The target is a DUF1488 family protein from Gammaproteobacteria: MSVQTQCVMRKYDVVGTMFYAFNNHKHQELFSETISATSHDEAEDHYRELVAEQCEMRSLELDRIELKFVIDLDAAESGESWEKVFGVDEAAH

The starting antibody Fv, numbered sequentially along each chain: VH: EVQLVQSGAEVKKPGSSVKVSCKASGGTAKYYYISWVRQAPGQGLEWMGAILPVVRTASYAQKFQGRVTITADESTSTAYMELSSLRSEDTAVYYCARDDVVHTALEYWGQGTLVTVSS VL: NFMLTQPHSVSESPGKTVTISCTRSSGSIDDYSIQWYQQRPGSAPTTVIYWDSKRASGVPDRFSGSIDSSSNSASLTISGLKTEDEADYYCQSFLNNHFNRIFGGGTKLTVL

All structures and binding effects here are computed, not measured.

## Design 1: heavy Y31N and V55I

In CDR-H1, heavy Tyr31 hydrogen-bonds to target Asp13 and lies against Phe69 and Ile71. In CDR-H2, heavy Val55 touches target Ala76, Val85 and Phe86. The variant is a poorer predicted binder than the start, which remains the reference. No reliable pose emerges, so the lost ring and the bulkier isoleucine are both suspects.

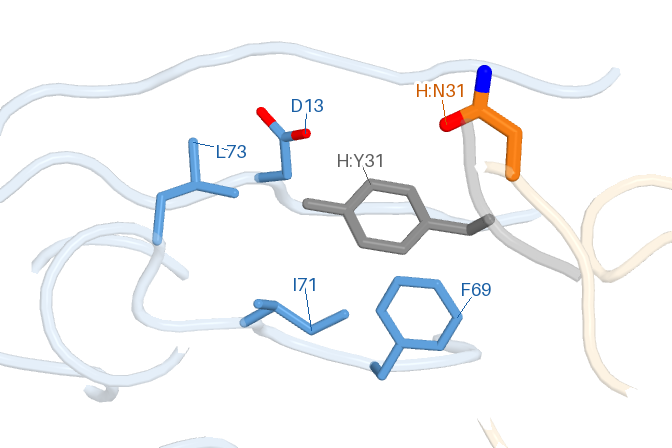
Heavy Y31N overlaid on the earlier pose (old side chain gray, new orange), with target Asp13, Phe69, Ile71 and Leu73 in blue. The close-ups each come from a single predicted structure, whose polar contacts are dashed; the text follows the consensus of the predictions, so the two can differ.

## Design 2: light W51E and N96T

Light Trp51 (CDR-L2) rests on target Thr17 and Gln28, while light Asn96 (CDR-L3) has no stable partner. This is a comparable predicted binder, so the reference stays. The pose moves, Glu51 sits near the like-charged target Glu66, and light His98 loses its hydrogen bonds to target Glu66 and Leu67. The contacts do not explain why this is tolerated.

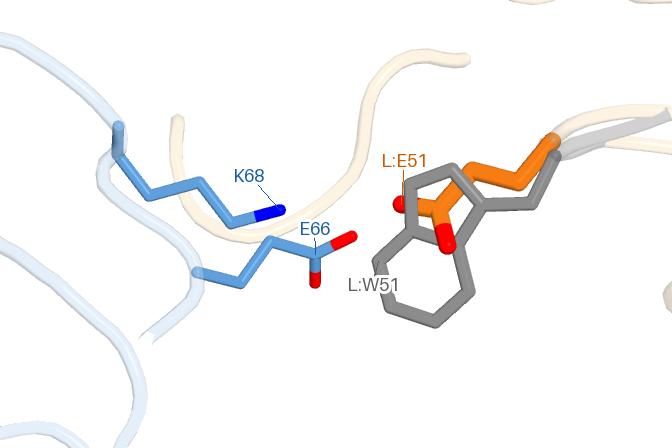
Light W51E near target Glu66 and Lys68, with the old binder overlaid on the new pose.

## Design 3: heavy K30R and V101L

Heavy Lys30 (CDR-H1) forms a salt bridge with target Asp13, and heavy Val101 (CDR-H3) meets target Lys68 and Phe69. Enlarging both gives a poorer predicted binder, with no dependable pose. Charge and hydrophobicity are preserved, so shape may be the problem.

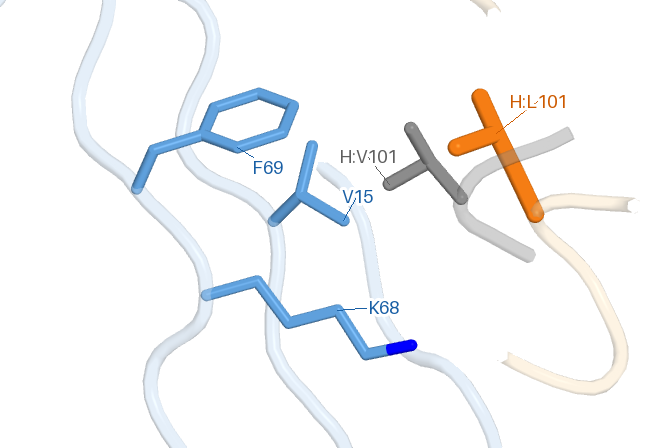
Heavy V101L overlaid on the earlier pose, beside target Val15, Lys68 and Phe69.

## Design 4: heavy Y33F and T104D

Heavy Tyr33 (CDR-H1) only grazes target Phe69, as heavy Thr104 (CDR-H3) does target Glu66 and Lys68. The result is a better predicted binder and becomes the reference. Phe33 nestles against target Phe69 and Phe86, and Asp104 forms a salt bridge with target Lys68 despite nearby Glu66. Shedding a hydroxyl beside nonpolar rings could help, as could the charge pair.

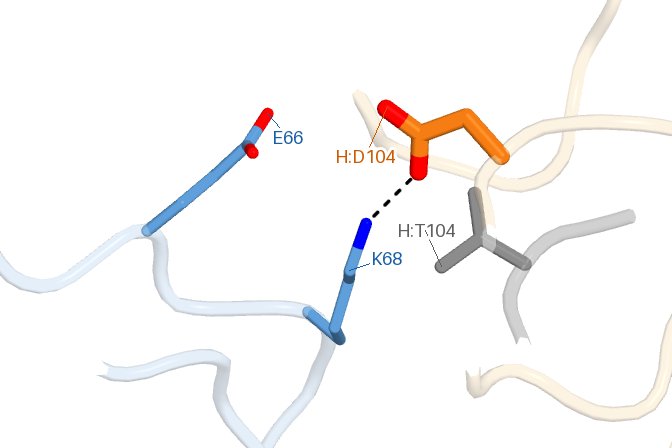
Heavy T104D with target Glu66 and Lys68.

## Design 5: heavy Y31R and F33A

Heavy Tyr31 now contacts target Asp13, Val15, Phe69 and Ile71, while heavy Phe33 meets target Phe69 and Phe86. Replacing both yields a far poorer predicted binder that cannot be placed reliably. Arginine and alanine probably cover this largely nonpolar patch less well than two rings.

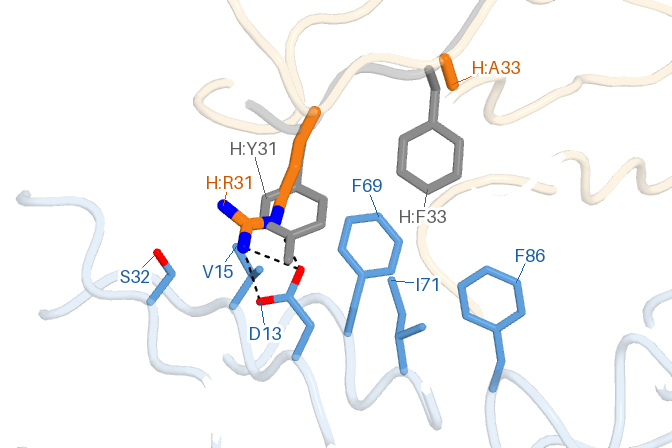
Heavy Y31R and F33A around target Asp13, Val15, Phe69, Ile71 and Phe86.

## Design 6: heavy K30F and Y31I

In the reference, heavy Lys30 just brushes target Asp13 and Thr34, and heavy Tyr31 supplies the hydrogen bond to Asp13. This design is a much poorer predicted binder, and its pose is uncertain. Isoleucine's side chain cannot make that bond, which suggests hydrophobicity alone is insufficient, though Phe30 may share the blame.

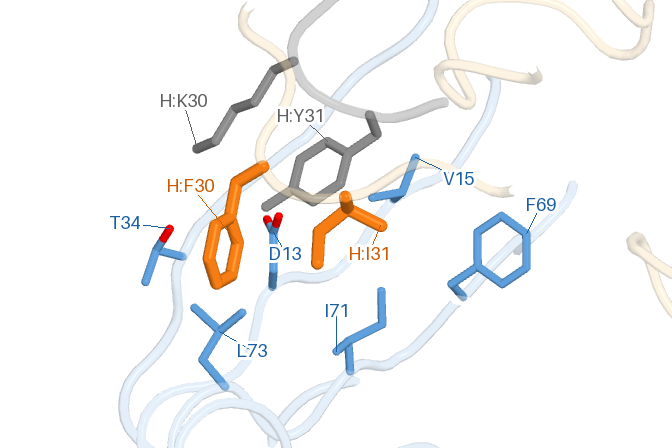
Heavy K30F and Y31I near target Asp13, Thr34, Phe69 and Ile71.

## Design 7: heavy L52Q and D104Y

Heavy Leu52 (CDR-H2) sits against target Ile71 and Phe86, and heavy Asp104 pairs with target Lys68. A far poorer predicted binder results, without a trustworthy pose. Putting an amide on a greasy surface and removing a salt bridge are both plausible costs.

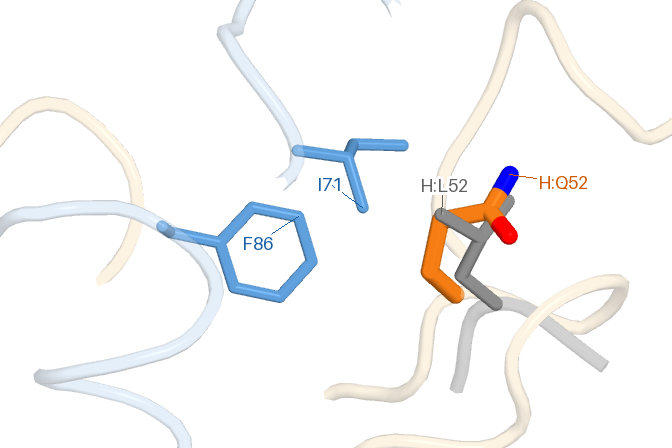
Heavy L52Q beside target Ile71 and Phe86.

## Design 8: heavy D104G and light F99V

Heavy Asp104 holds target Lys68, while light Phe99 (CDR-L3) leans on target Trp82 and Phe86. As a predicted binder the variant is about equal, and it is not carried forward. Gly104 scarcely reaches Lys68, and Val99 keeps only Trp82. A new hydrogen bond from the heavy Val101 backbone to target Lys68 may compensate.

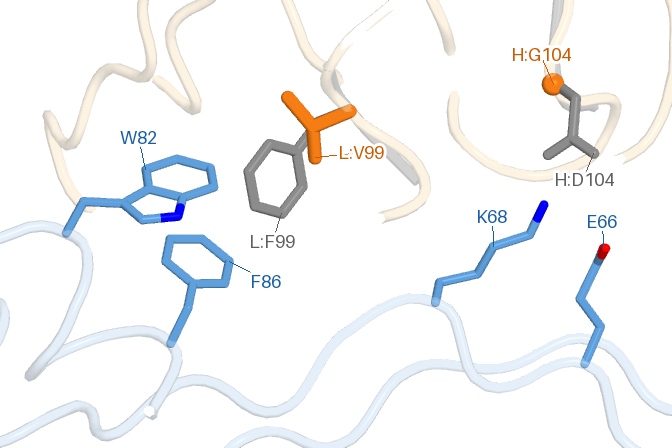
Heavy D104G and light F99V with target Glu66, Lys68, Trp82 and Phe86.

## Design 9: heavy L52G

This substitution removes the heavy Leu52 side chain spanning target Ile71 and Phe86. It makes a poorer predicted binder. Glycine has no lasting contact, and heavy Tyr31 also loses target Phe69, so the leucine probably supports neighboring packing as well as its own.

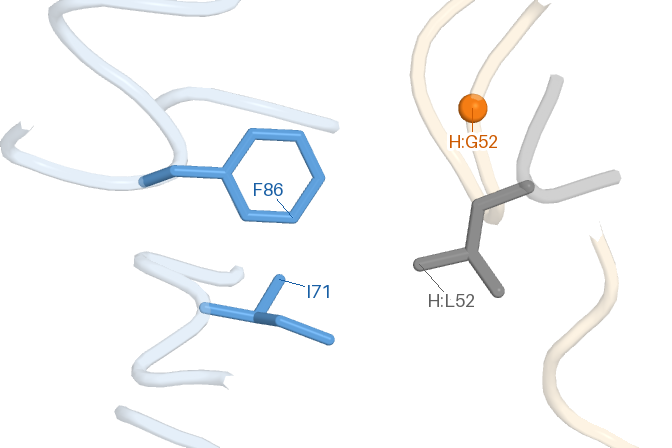
Heavy L52G with target Ile71 and Phe86.

## Design 10: heavy A58Y

Heavy Ala58 (CDR-H2) has only a glancing contact with target Trp82. With tyrosine, the design is a better predicted binder and the new reference. Tyr58 itself still hardly meets Trp82, but heavy Ser59 gains a hydrogen bond to that residue and light Asn97 settles against it. The benefit looks indirect, perhaps through loop positioning.

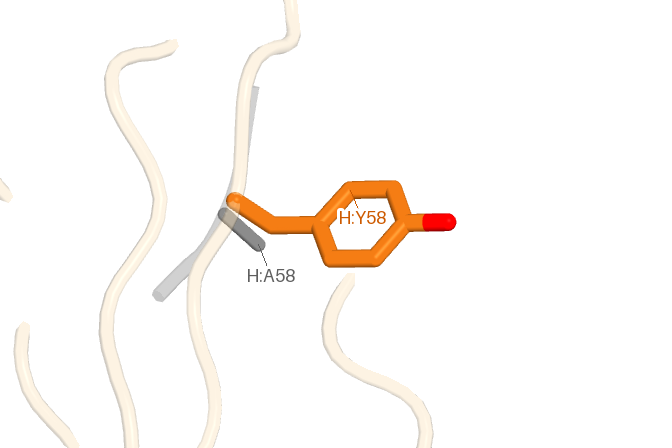
Heavy A58Y, with no target residue near enough to draw.

## Design 11: light N96I and F99L

Light Asn96 still lacks a stable partner, and light Phe99 touches target Trp82 and Phe86. The pair produces a better predicted binder, which takes over as the reference. Ile96 reaches target Trp82 and Val88, Leu99 keeps both aromatic partners, and light Asn97 moves from Trp82 to Phe86. Extra nonpolar coverage is a likely reason, although neither substitution is tested alone.

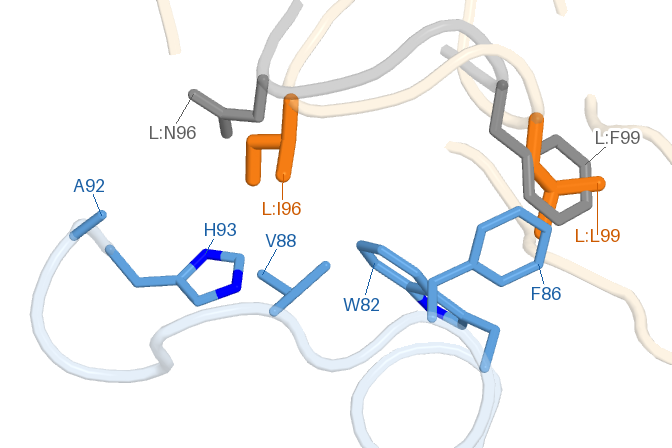
Light N96I and F99L near target Trp82, Phe86 and Val88.

## Design 12: heavy T57L and S59R

In CDR-H2, heavy Thr57 lies on the target's helical Trp82, Val85 and Phe86, and heavy Ser59 hydrogen-bonds to Trp82. The variant is a far poorer predicted binder. Leu57 loses Trp82, while Arg59 touches it without the hydrogen bond. Longer side chains may fit badly against this helix.

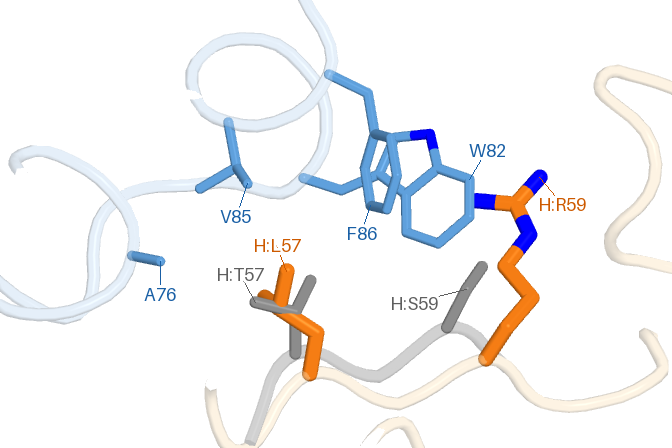
Heavy T57L and S59R with target Ala76, Trp82, Val85 and Phe86.

## Design 13: heavy T57P and Y58A

Heavy Thr57 covers those same three helical residues, with heavy Tyr58 at the fringe of target Trp82. Changing both leaves a much poorer predicted binder. The pose shifts, Pro57 retains only Trp82, and the heavy Ser59 hydrogen bond disappears. Proline may distort the loop, and Ala58 undoes an earlier gain.

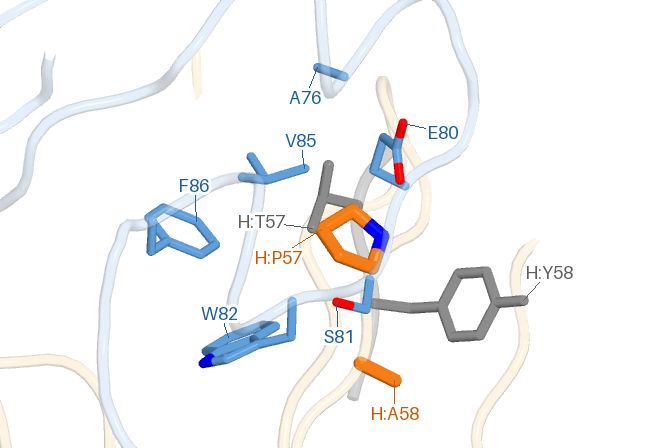
Heavy T57P and Y58A near target Trp82, Val85 and Phe86.

## Design 14: heavy V55Y and Y58S

Heavy Val55 now contacts target Ile71 and Ala76, while heavy Tyr58 skims target Trp82. This is a far poorer predicted binder. Tyr55 trades Ile71 for target Glu77, and heavy Thr57 and light Asn97 both lose target Phe86. The ring may be too large at 55, but losing Tyr58 confounds that reading.

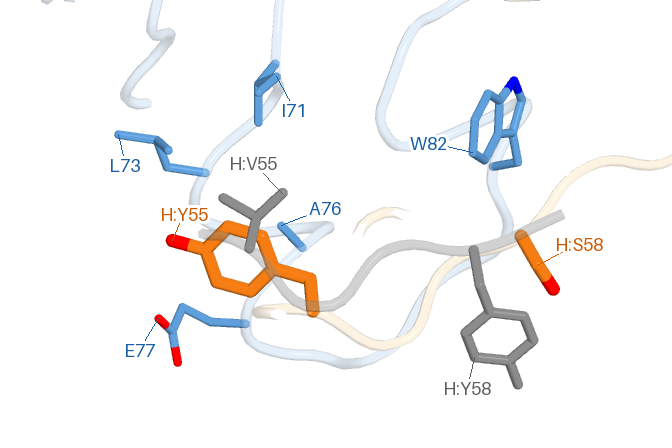
Heavy V55Y and Y58S with target Ile71, Ala76, Glu77 and Trp82.

## Design 15: heavy F33M

Heavy Phe33 rests against target Phe69. Methionine alone makes a much poorer predicted binder. It still reaches Phe69, but heavy Tyr31 loses target Val15 and Phe69, and heavy Val55 loses target Ile71. Light His98 regains hydrogen bonds to target Glu66 and Leu67, evidently without offsetting this. A rigid ring probably organizes the surrounding packing better than a flexible chain.

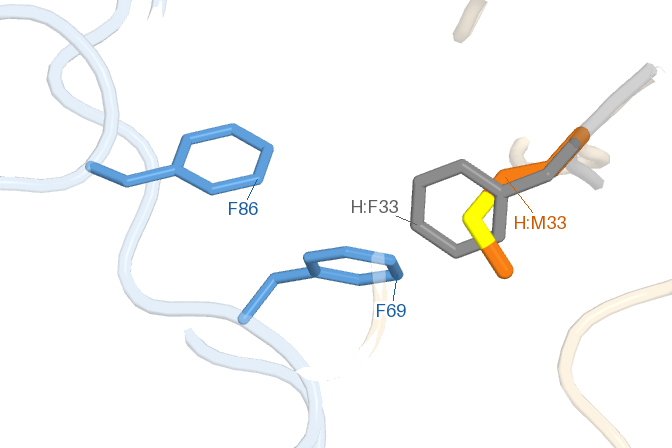
Heavy F33M beside target Phe69 and Phe86.

## Design 16: heavy D104G and light I96L

Heavy Asp104 pairs with target Lys68, and light Ile96 contacts target Trp82 and Val88. The outcome is a far poorer predicted binder. The salt bridge and the heavy Ser59 hydrogen bond vanish, and Leu96 merely brushes Val88. Because D104G is tolerated in design 8, isoleucine's branching may matter, although that design has a different background.

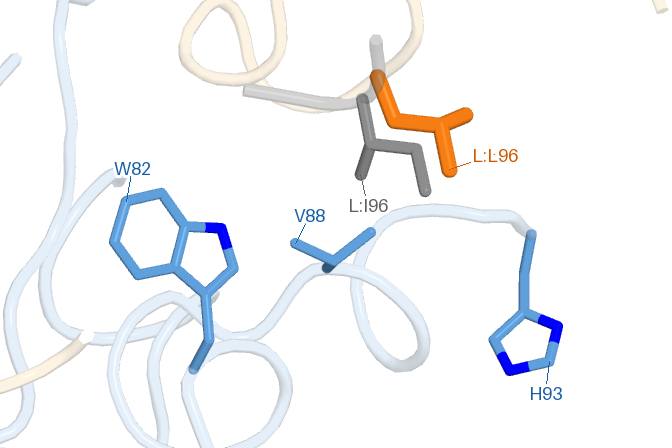
Light I96L with target Trp82, Val88 and His93.

## Design 17: light W51I

Light Trp51 now lies on target strand residues Phe19 and Gln28. The isoleucine variant is a much poorer predicted binder. It loses both contacts and only grazes target Glu66 and Lys68, perhaps lacking the ring's reach. Glutamate is tolerated here in design 2, with a shifted pose, so the value of tryptophan may depend on context.

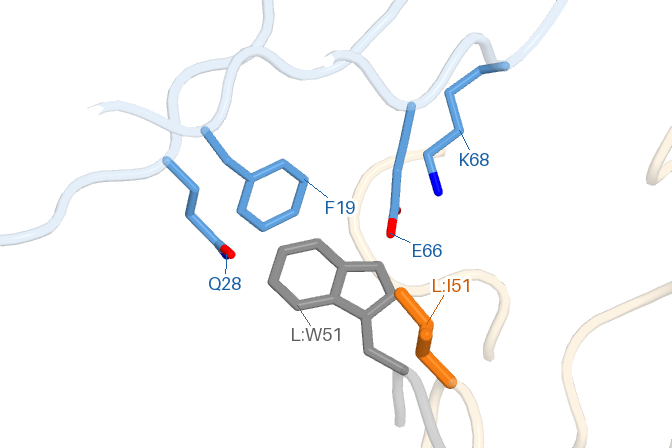
Light W51I among target Phe19, Gln28, Glu66 and Lys68.

## Design 18: heavy S59R and light N100T

Heavy Ser59 and light Asn100 (CDR-L3) both touch target Trp82, the serine also through a hydrogen bond. Together the substitutions give a far poorer predicted binder. Arg59 gains salt bridges to target Glu83 and Glu90 but loses that bond, and Thr100 has no stable contact. The new charge pairs apparently cannot repay these losses and thinner packing on target Val15, Ile71 and Phe86.

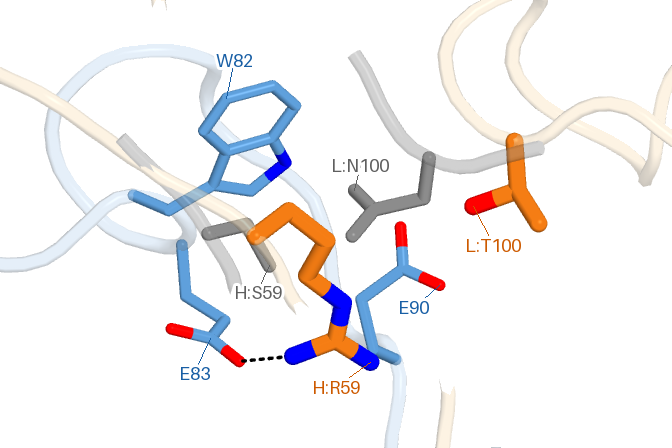
Heavy S59R and light N100T with target Trp82, Glu83 and Glu90.

## What the predictions favor

Design 11 is the best overall and a far better predicted binder than the start. It carries heavy Y33F, A58Y and T104D with light N96I and F99L: VH: EVQLVQSGAEVKKPGSSVKVSCKASGGTAKYYFISWVRQAPGQGLEWMGAILPVVRTYSYAQKFQGRVTITADESTSTAYMELSSLRSEDTAVYYCARDDVVHDALEYWGQGTLVTVSS VL: NFMLTQPHSVSESPGKTVTISCTRSSGSIDDYSIQWYQQRPGSAPTTVIYWDSKRASGVPDRFSGSIDSSSNSASLTISGLKTEDEADYYCQSFLINHLNRIFGGGTKLTVL

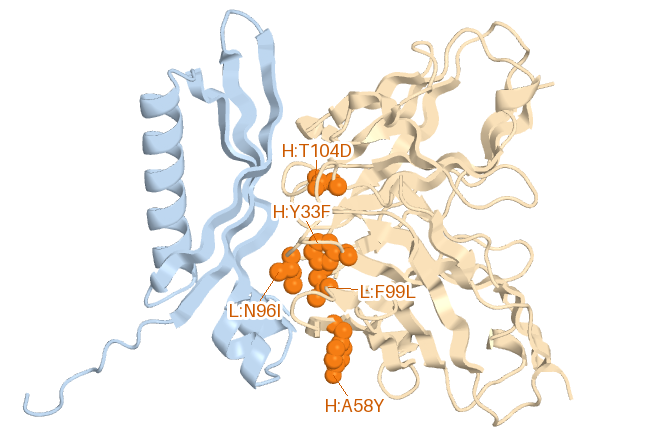
The final complex, with the target pale blue, the binder pale orange and side chains changed from the start as orange spheres.

On the target's strands, around Asp13, Phe69 and Ile71, the predictions favor a hydrogen-bonding aromatic at heavy 31, phenylalanine at heavy 33, and aliphatic heavy Leu52, Val55 and Val101. Light Trp51 suits target Phe19 and Gln28 in the final pose. Heavy Asp104 complements target Lys68, though its separate contribution is unresolved.

Around target Trp82 and Phe86, they favor small polar heavy Thr57 and Ser59, apparently supported by heavy Tyr58, together with nonpolar light Ile96 and Leu99. Light Asn97 and Asn100 complete that patch.

They argue against removing the CDR-H1 rings, stripping heavy 52 of its side chain, or putting bulky residues at heavy 55, 57 and 59, even where salt bridges form. Much of this evidence comes from paired substitutions, so it is firmest at heavy 33, 52 and 58 and light 51, each of which is also changed alone.